Interviewer: The site on this acyl carrier protein from Eisenbergiella mixes greasy side chains with charged ones, across helices and loops. How does an antibody Fv cover the first kind while accommodating the second?

The target sequence: METVQEKVIHLIQKIGVEEEVKPEASLMDDLGLESLQIYTMLSDLEILFSIRIPEKVLMRVDTVQDMVNEIQKILGVS

The starting Fv: VH: DVQLVESGGGLVQPGGSRKLSCAASGFTFSSYLMHWVRQAPEKGLEWVAYILPNIDLKYYADTVKGRFTISRDNPKNTLFLQMTSLRSEDTAMYYCARTLLFLGYPNRYMDVWGAGTTVTVSS VL: DIQLTQSPASLAVSLGQRVTISCRASESVNLEGDDLLQWYQQKPGQPPKLLIYAASNLESGVPARFSGSGSGTDFSLNIHPVEEDDIAMYFCQQSFKVPYTFGGGTKLEIK

Co-folded model of the target and the binder:
């Protein structure tokens, strides 16, 4: 059974990132994601978890772990 | 009419097993996070578990972890609670309830509850 | 785990009076500016019924004589004017994080 972190990493890896997606990796600086890819990632995460992710969340997200933490907050888990 | 109907309760001996069902109607079941909540006789409410709508993510209270399994069958609009290694302290009215997480942060509430089914664990 | 402490445990009031029920959380239940604190009413032999969500929002179909207030760790449910139909148990509940927890309940009676 996968955790929130494992499911998020799996989804990001499917975007076509060649590097191993690690929790500490920066979405833009390390994984090379562009703005359009990040908005597509958010939409895919909303569908995966059946949640709404406010756009303002992106102002707090730099790394994969930051995104995981935000989804855990939306789900009410930690 | 939005409705949740629990079934499968009854008398069971300590160490026994029981599977509860919750039948949903009148709404899009697969859009809702589903909960089990229990209430021991003349006591308060205790949240037991929830399960996400369409992904295999489940969370349990420590009091039931390892003994209870929450599951759902979306095509059949049914929520389940498989209980094993039952103890006298598991005696309670068991309710199912729904939450629509898609509405965002202020909307993490249980707006519809079933009428409950009673599990009694006694020698 | 977040502990919720309700007071009083029980009270009896005359019809038409104001009732205030208190709920205190052991840690803040505020997430992104929303206080994730609900109030439920439970009449004998019935499941809980949602009255108030996110501290102060009245659920559809609930009479306006119910209201909620508070923030962070300290919350109140107000009933004014109290009617005979309000004889019930009242529970606060936090949905800030699992395990979700409930207050111990407040029994309201009409004298």

Designer: The structures are modelled, and every effect comes from comparing predicted interfaces, with nothing measured. Numbering runs sequentially along each chain. Binder residues carry VH or VL, and unlabelled ones are the target's. Each candidate is compared with the parent, the best design so far.

Interviewer: We begin with L to W at VH position 52 and E to D at VL position 32. What do the old residues touch?

Designer: VH L52 rests against F49 and L75, while VL E32 forms a salt bridge with R60, near the like-charged E70. The candidate scores below the parent. The tryptophan adds I51, and the aspartate keeps R60 and adds K56. VH Y105 gains P54, but nearby VH residues lose S50, K7 and T3, so the large ring may displace its own loop.

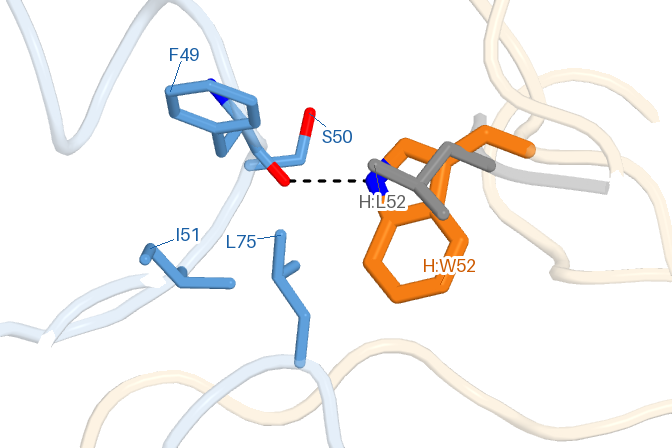
L to W at VH position 52 beside F49, I51 and L75, with the old side chain gray, the new one orange and target residues blue. These views use one predicted model apiece and draw its polar contacts as dashes; only those that persist from model to model count as bonds in the text.

Interviewer: What about I to F at VH position 55, with K to T at VL position 97?

Designer: VH I55 lies against K7, L48 and F49, and VL K97 grazes G76 and S78. The pair is predicted to be deleterious. The threonine stays peripheral, the phenylalanine finds no lasting contact, and VH L57 loses T3. Possibly a flat ring cannot settle where the branched chain does.

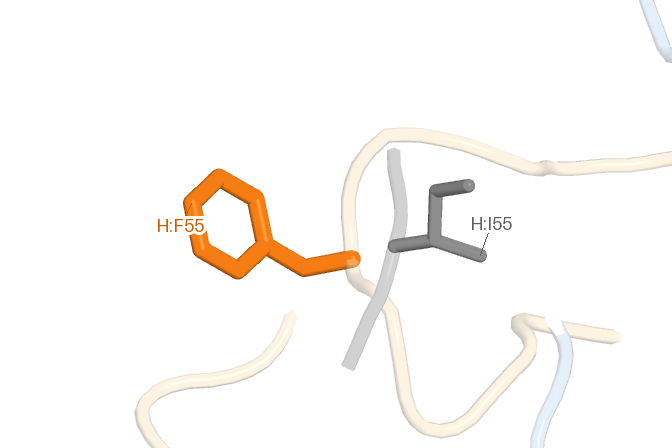
I to F at VH position 55, with the old binder overlaid on the new pose and no target residue near enough to draw.

Interviewer: And L to R at VH position 52, plus F to Y at VH position 102?

Designer: The leucine covers F49 and L75, and the phenylalanine meets I51 and R52. Computed binding goes down sharply, leaving no reliable docking. A charge against that nonpolar patch is a plausible cause, though the tyrosine could contribute.

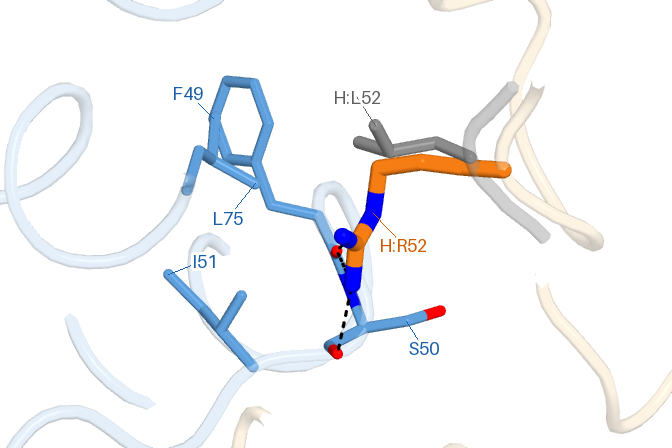
L to R at VH position 52, with F49, S50, I51 and L75.

Interviewer: Next come Y to D at VH position 50, L to F at VH positions 52 and 57, and L to F at VL position 31.

Designer: VH Y50 hydrogen-bonds to the L75 backbone. VH L52 touches F49 and L75, VH L57 touches T3, K7 and F49, and VL L31 touches K73. This set is expected to hurt badly. The model cannot place the Fv with confidence, and no single substitution can be blamed.

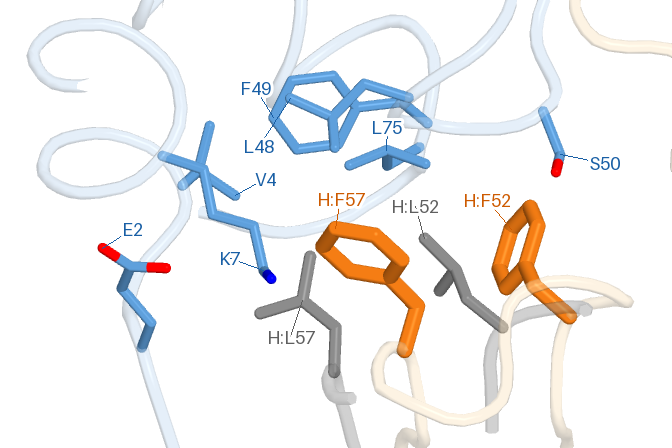
L to F at VH positions 57 and 52, near V4, K7, F49 and L75.

Interviewer: How does L to V at VH position 101 fare alone?

Designer: VH L101 nestles against I51 and L75. Valine is predicted to be severely damaging, and the binding mode becomes uncertain. It is just as nonpolar, so I infer that leucine's reach or branching matters.

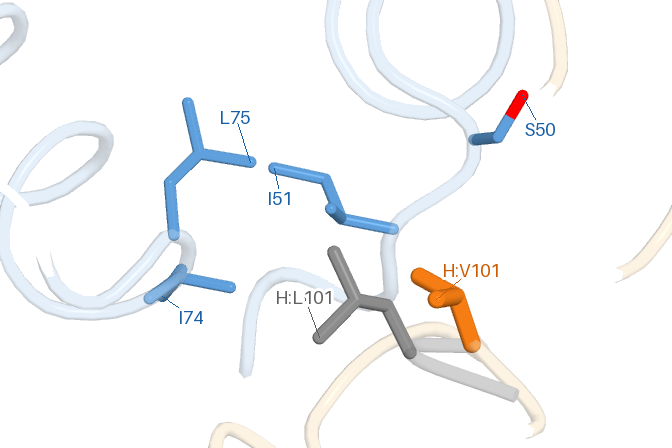
L to V at VH position 101, overlaid on the parent's pose beside I51, I74 and L75.

Interviewer: And R to D at VH position 108?

Designer: The arginine hydrogen-bonds to the backbone of K73 and I74. The candidate scores far below the parent, with no dependable placement. Carbonyls near a helix's end welcome donors and positive charge, and aspartate offers neither, which probably explains it.

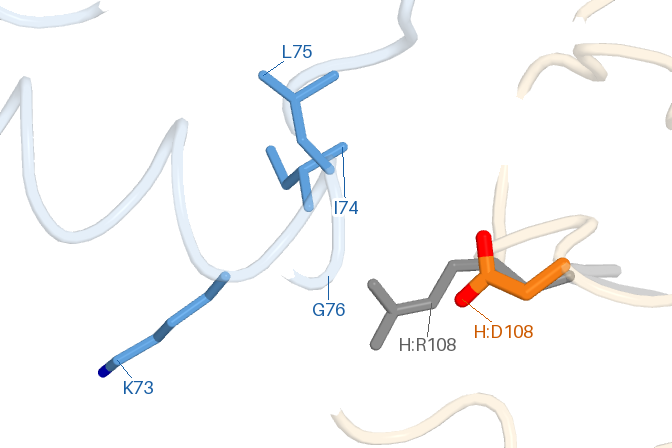
R to D at VH position 108, overlaid on the parent's pose beside K73, I74, L75 and G76.

Interviewer: What follows from Y to E at VH position 105 and F to Q at VL position 96?

Designer: VH Y105 leans on I74, while VL F96 only brushes G76. Computed binding goes down. The glutamine remains marginal and the glutamate holds no stable contact, although VH R108 now lies against I74. A carboxylate is probably poor cover for that isoleucine.

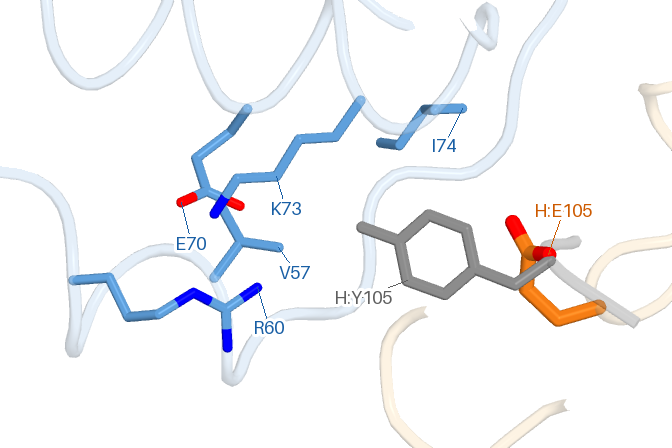
Y to E at VH position 105, with R60, E70, K73 and I74.

Interviewer: Now L to Y at VH position 52, with K to N at VL position 97.

Designer: The leucine sits on F49 and L75, and the lysine skims G76 and S78. Together the substitutions are predicted to be strongly deleterious, and no clear pose emerges. Suspicion falls on VH position 52, though it has not yet changed alone.

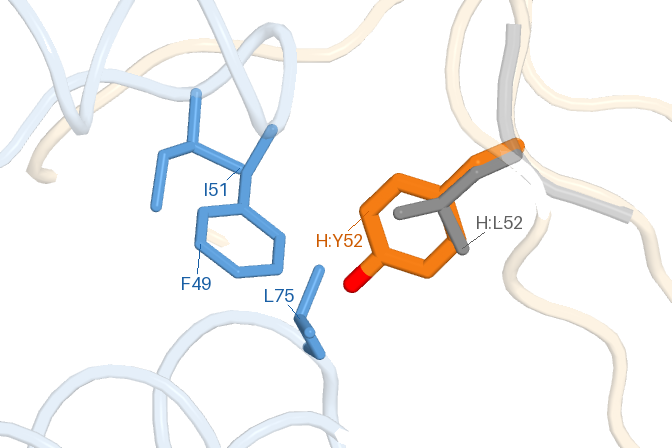
L to Y at VH position 52, overlaid on the parent's pose beside F49, I51 and L75.

Interviewer: Within VH, consider N to G at position 54, L to I at 101, G to A at 104 and Y to S at 105.

Designer: VH N54 grazes S50 and VH G104 grazes R52, while VH L101 contacts I51 and L75, and VH Y105 contacts I74. The result scores well below the parent and has no trustworthy pose. Isoleucine branches near the backbone as valine does, which may matter, but the other substitutions confound that reading.

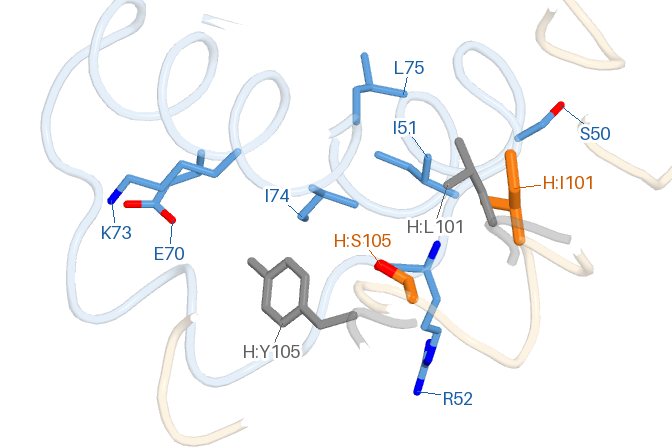
L to I at VH position 101 and Y to S at VH position 105, near I51, R52, I74 and L75.

Interviewer: What does Y to F at VL position 100 do?

Designer: VL Y100 makes only glancing contact with L75. Removing its hydroxyl is predicted to be beneficial, and this candidate becomes the parent. The phenylalanine lightly touches L75 and G76, too small a difference to explain the gain.

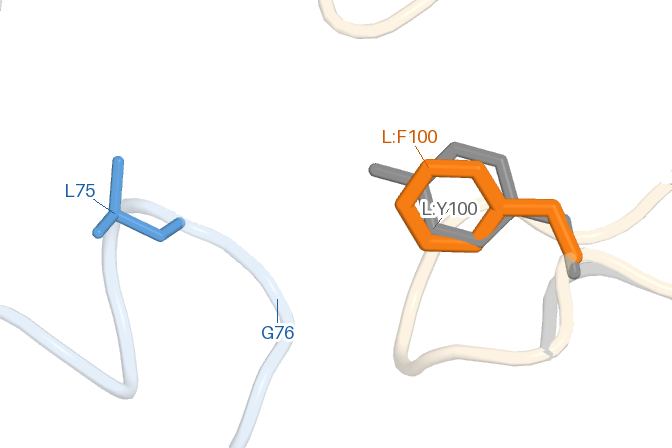
Y to F at VL position 100, with L75 and G76.

Interviewer: Then Y to L at VH position 59 and L to G at VL position 31?

Designer: VH Y59 lies on V77, and VL L31 on K73. Computed binding falls steeply, and the Fv has no settled position. Both substitutions remove nonpolar surface, and either could be responsible.

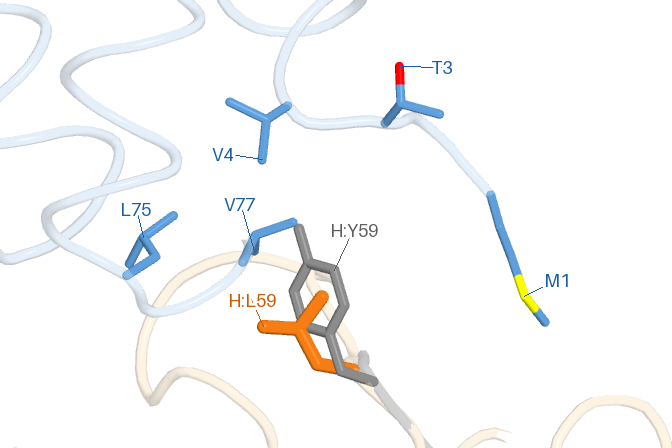
Y to L at VH position 59, near V4, L75 and V77.

Interviewer: How about F to R at VH position 102, with E to D at VL position 32?

Designer: In this parent VH F102 contacts I51, and VL E32 pairs with R60 and K73 while lying close to E70. The combination is expected to help, so it is carried forward. The arginine rests on S50, though VH L57 loses T3. The aspartate keeps R60, lies against K56 and hydrogen-bonds to its backbone. Shortening the acid may ease repulsion from E70, but it also appears in an earlier losing pair, so credit is uncertain.

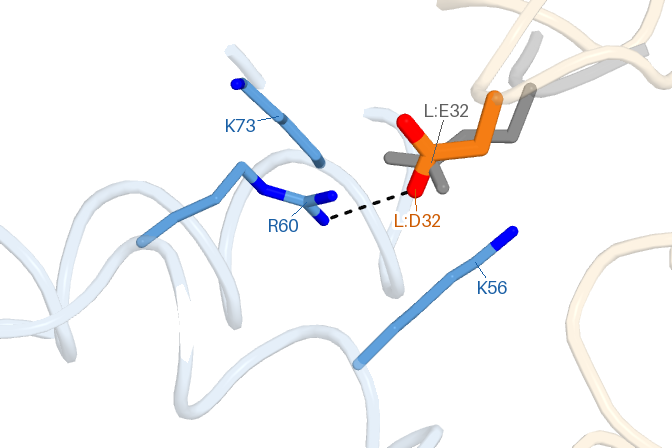
E to D at VL position 32, with K56, R60 and K73.

Interviewer: And L to N at VH position 100?

Designer: VH L100 has no persistent contact with the target. The substitution is predicted to be neutral, and the parent stays. Asparagine makes none either, which presumably explains the indifference.

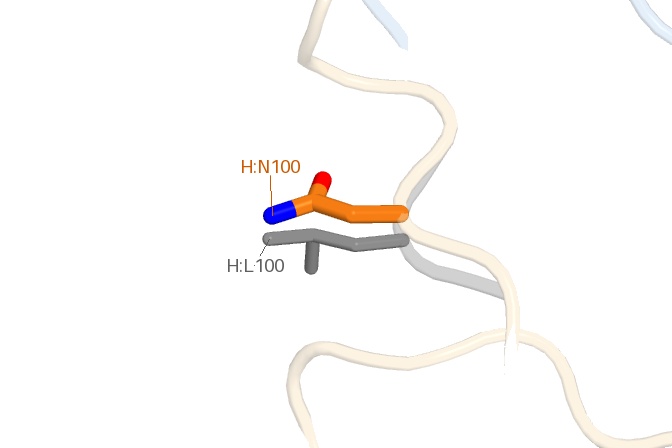
L to N at VH position 100, with no target residue near enough to draw.

Interviewer: What about L to F at VH position 52, by itself?

Designer: Leucine still spans F49 and L75. Phenylalanine scores far below it, keeping L75 but losing F49. Every replacement here belongs to a losing candidate, and this one isolates the position. Leucine's shape seems to matter more than size alone, since the larger tryptophan's candidate suffers less.

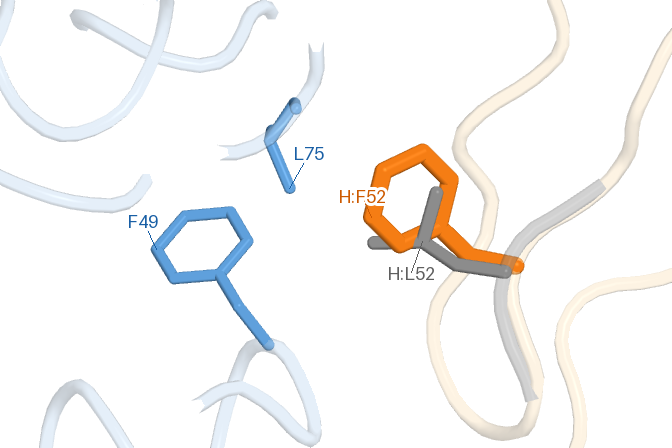
L to F at VH position 52, with F49 and L75.

Interviewer: Take Y to I at VH position 105, P to E at VH 106, N to K at VH 107, and D to Y at VL position 32.

Designer: VH Y105 now just brushes P54, K56 and I74, and VH P106 and VH N107 have no regular partners. VL D32 holds K56 and R60. The set is predicted to be advantageous and becomes the parent. VH I105 sits on I74, VH E106 forms a salt bridge with R52, and VH K107 stays unengaged. VL Y32 spreads over P54, K56, V57, R60, E70 and I74, hydrogen-bonding to E70 and the K56 backbone. That coverage may outweigh the lost R60 salt bridge, but the gain belongs to the group.

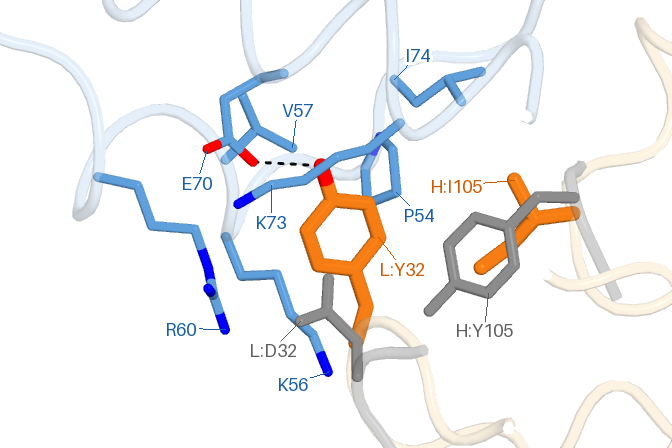
D to Y at VL position 32 and Y to I at VH position 105, with P54, K56, V57, R60, E70 and I74.

Interviewer: And D to P at VH position 56, L to I at VH 57, Y to L at VH 59, and Y to N at VL position 32?

Designer: VH D56 touches M1, VH L57 touches V4, K7 and F49, and VH Y59 touches V77. VL Y32 has the broad footprint just described. This is expected to hurt greatly, and the docking turns unreliable. Losing both tyrosines or stiffening the loop with proline could account for it.

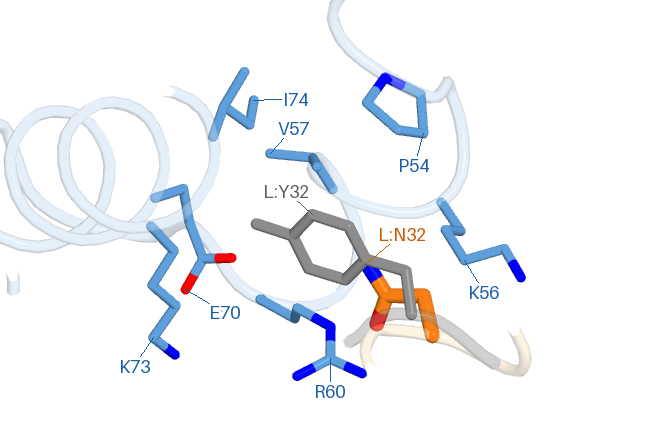
Y to N at VL position 32, overlaid on the parent's pose beside K56, V57, R60, E70 and I74.

Interviewer: Which design is best overall?

Designer: The current parent, which scores far above the start and has a confidently predicted interface. Its substitutions leave VH R102, I105, E106 and K107, and VL Y32 and F100.

Its sequence: VH: DVQLVESGGGLVQPGGSRKLSCAASGFTFSSYLMHWVRQAPEKGLEWVAYILPNIDLKYYADTVKGRFTISRDNPKNTLFLQMTSLRSEDTAMYYCARTLLRLGIEKRYMDVWGAGTTVTVSS VL: DIQLTQSPASLAVSLGQRVTISCRASESVNLYGDDLLQWYQQKPGQPPKLLIYAASNLESGVPARFSGSGSGTDFSLNIHPVEEDDIAMYFCQQSFKVPFTFGGGTKLEIK

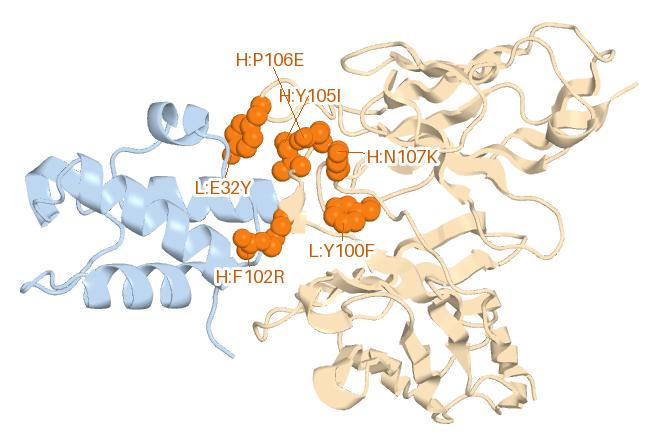
The whole final complex, with the target pale blue, the binder pale orange and side chains that differ from the start as orange spheres.

Interviewer: So what does this target want?

Designer: The predictions favor leucine at VH positions 52 and 101, against L75 and I51, and arginine at VH position 108 for the K73 and I74 backbone. Single substitutions support each of these. Phenylalanine is likewise preferred to tyrosine at VL position 100.

Less firmly, they favor branched nonpolar side chains at VH positions 55 and 57 by F49 and at VH position 105 by I74. Tyrosines suit VH position 50 by L75, VH position 59 by V77, and VL position 32, where the hydroxyl reaches E70. VL L31 covers K73, and VL V98 holds G76 and V77. Charges fit where they have partners, as VH E106 has R52 and VH R102 has the E46 backbone. Avoid aromatic rings at VH position 52, a shorter side chain at VH position 101, and an acid at VH position 108 or, probably, 105.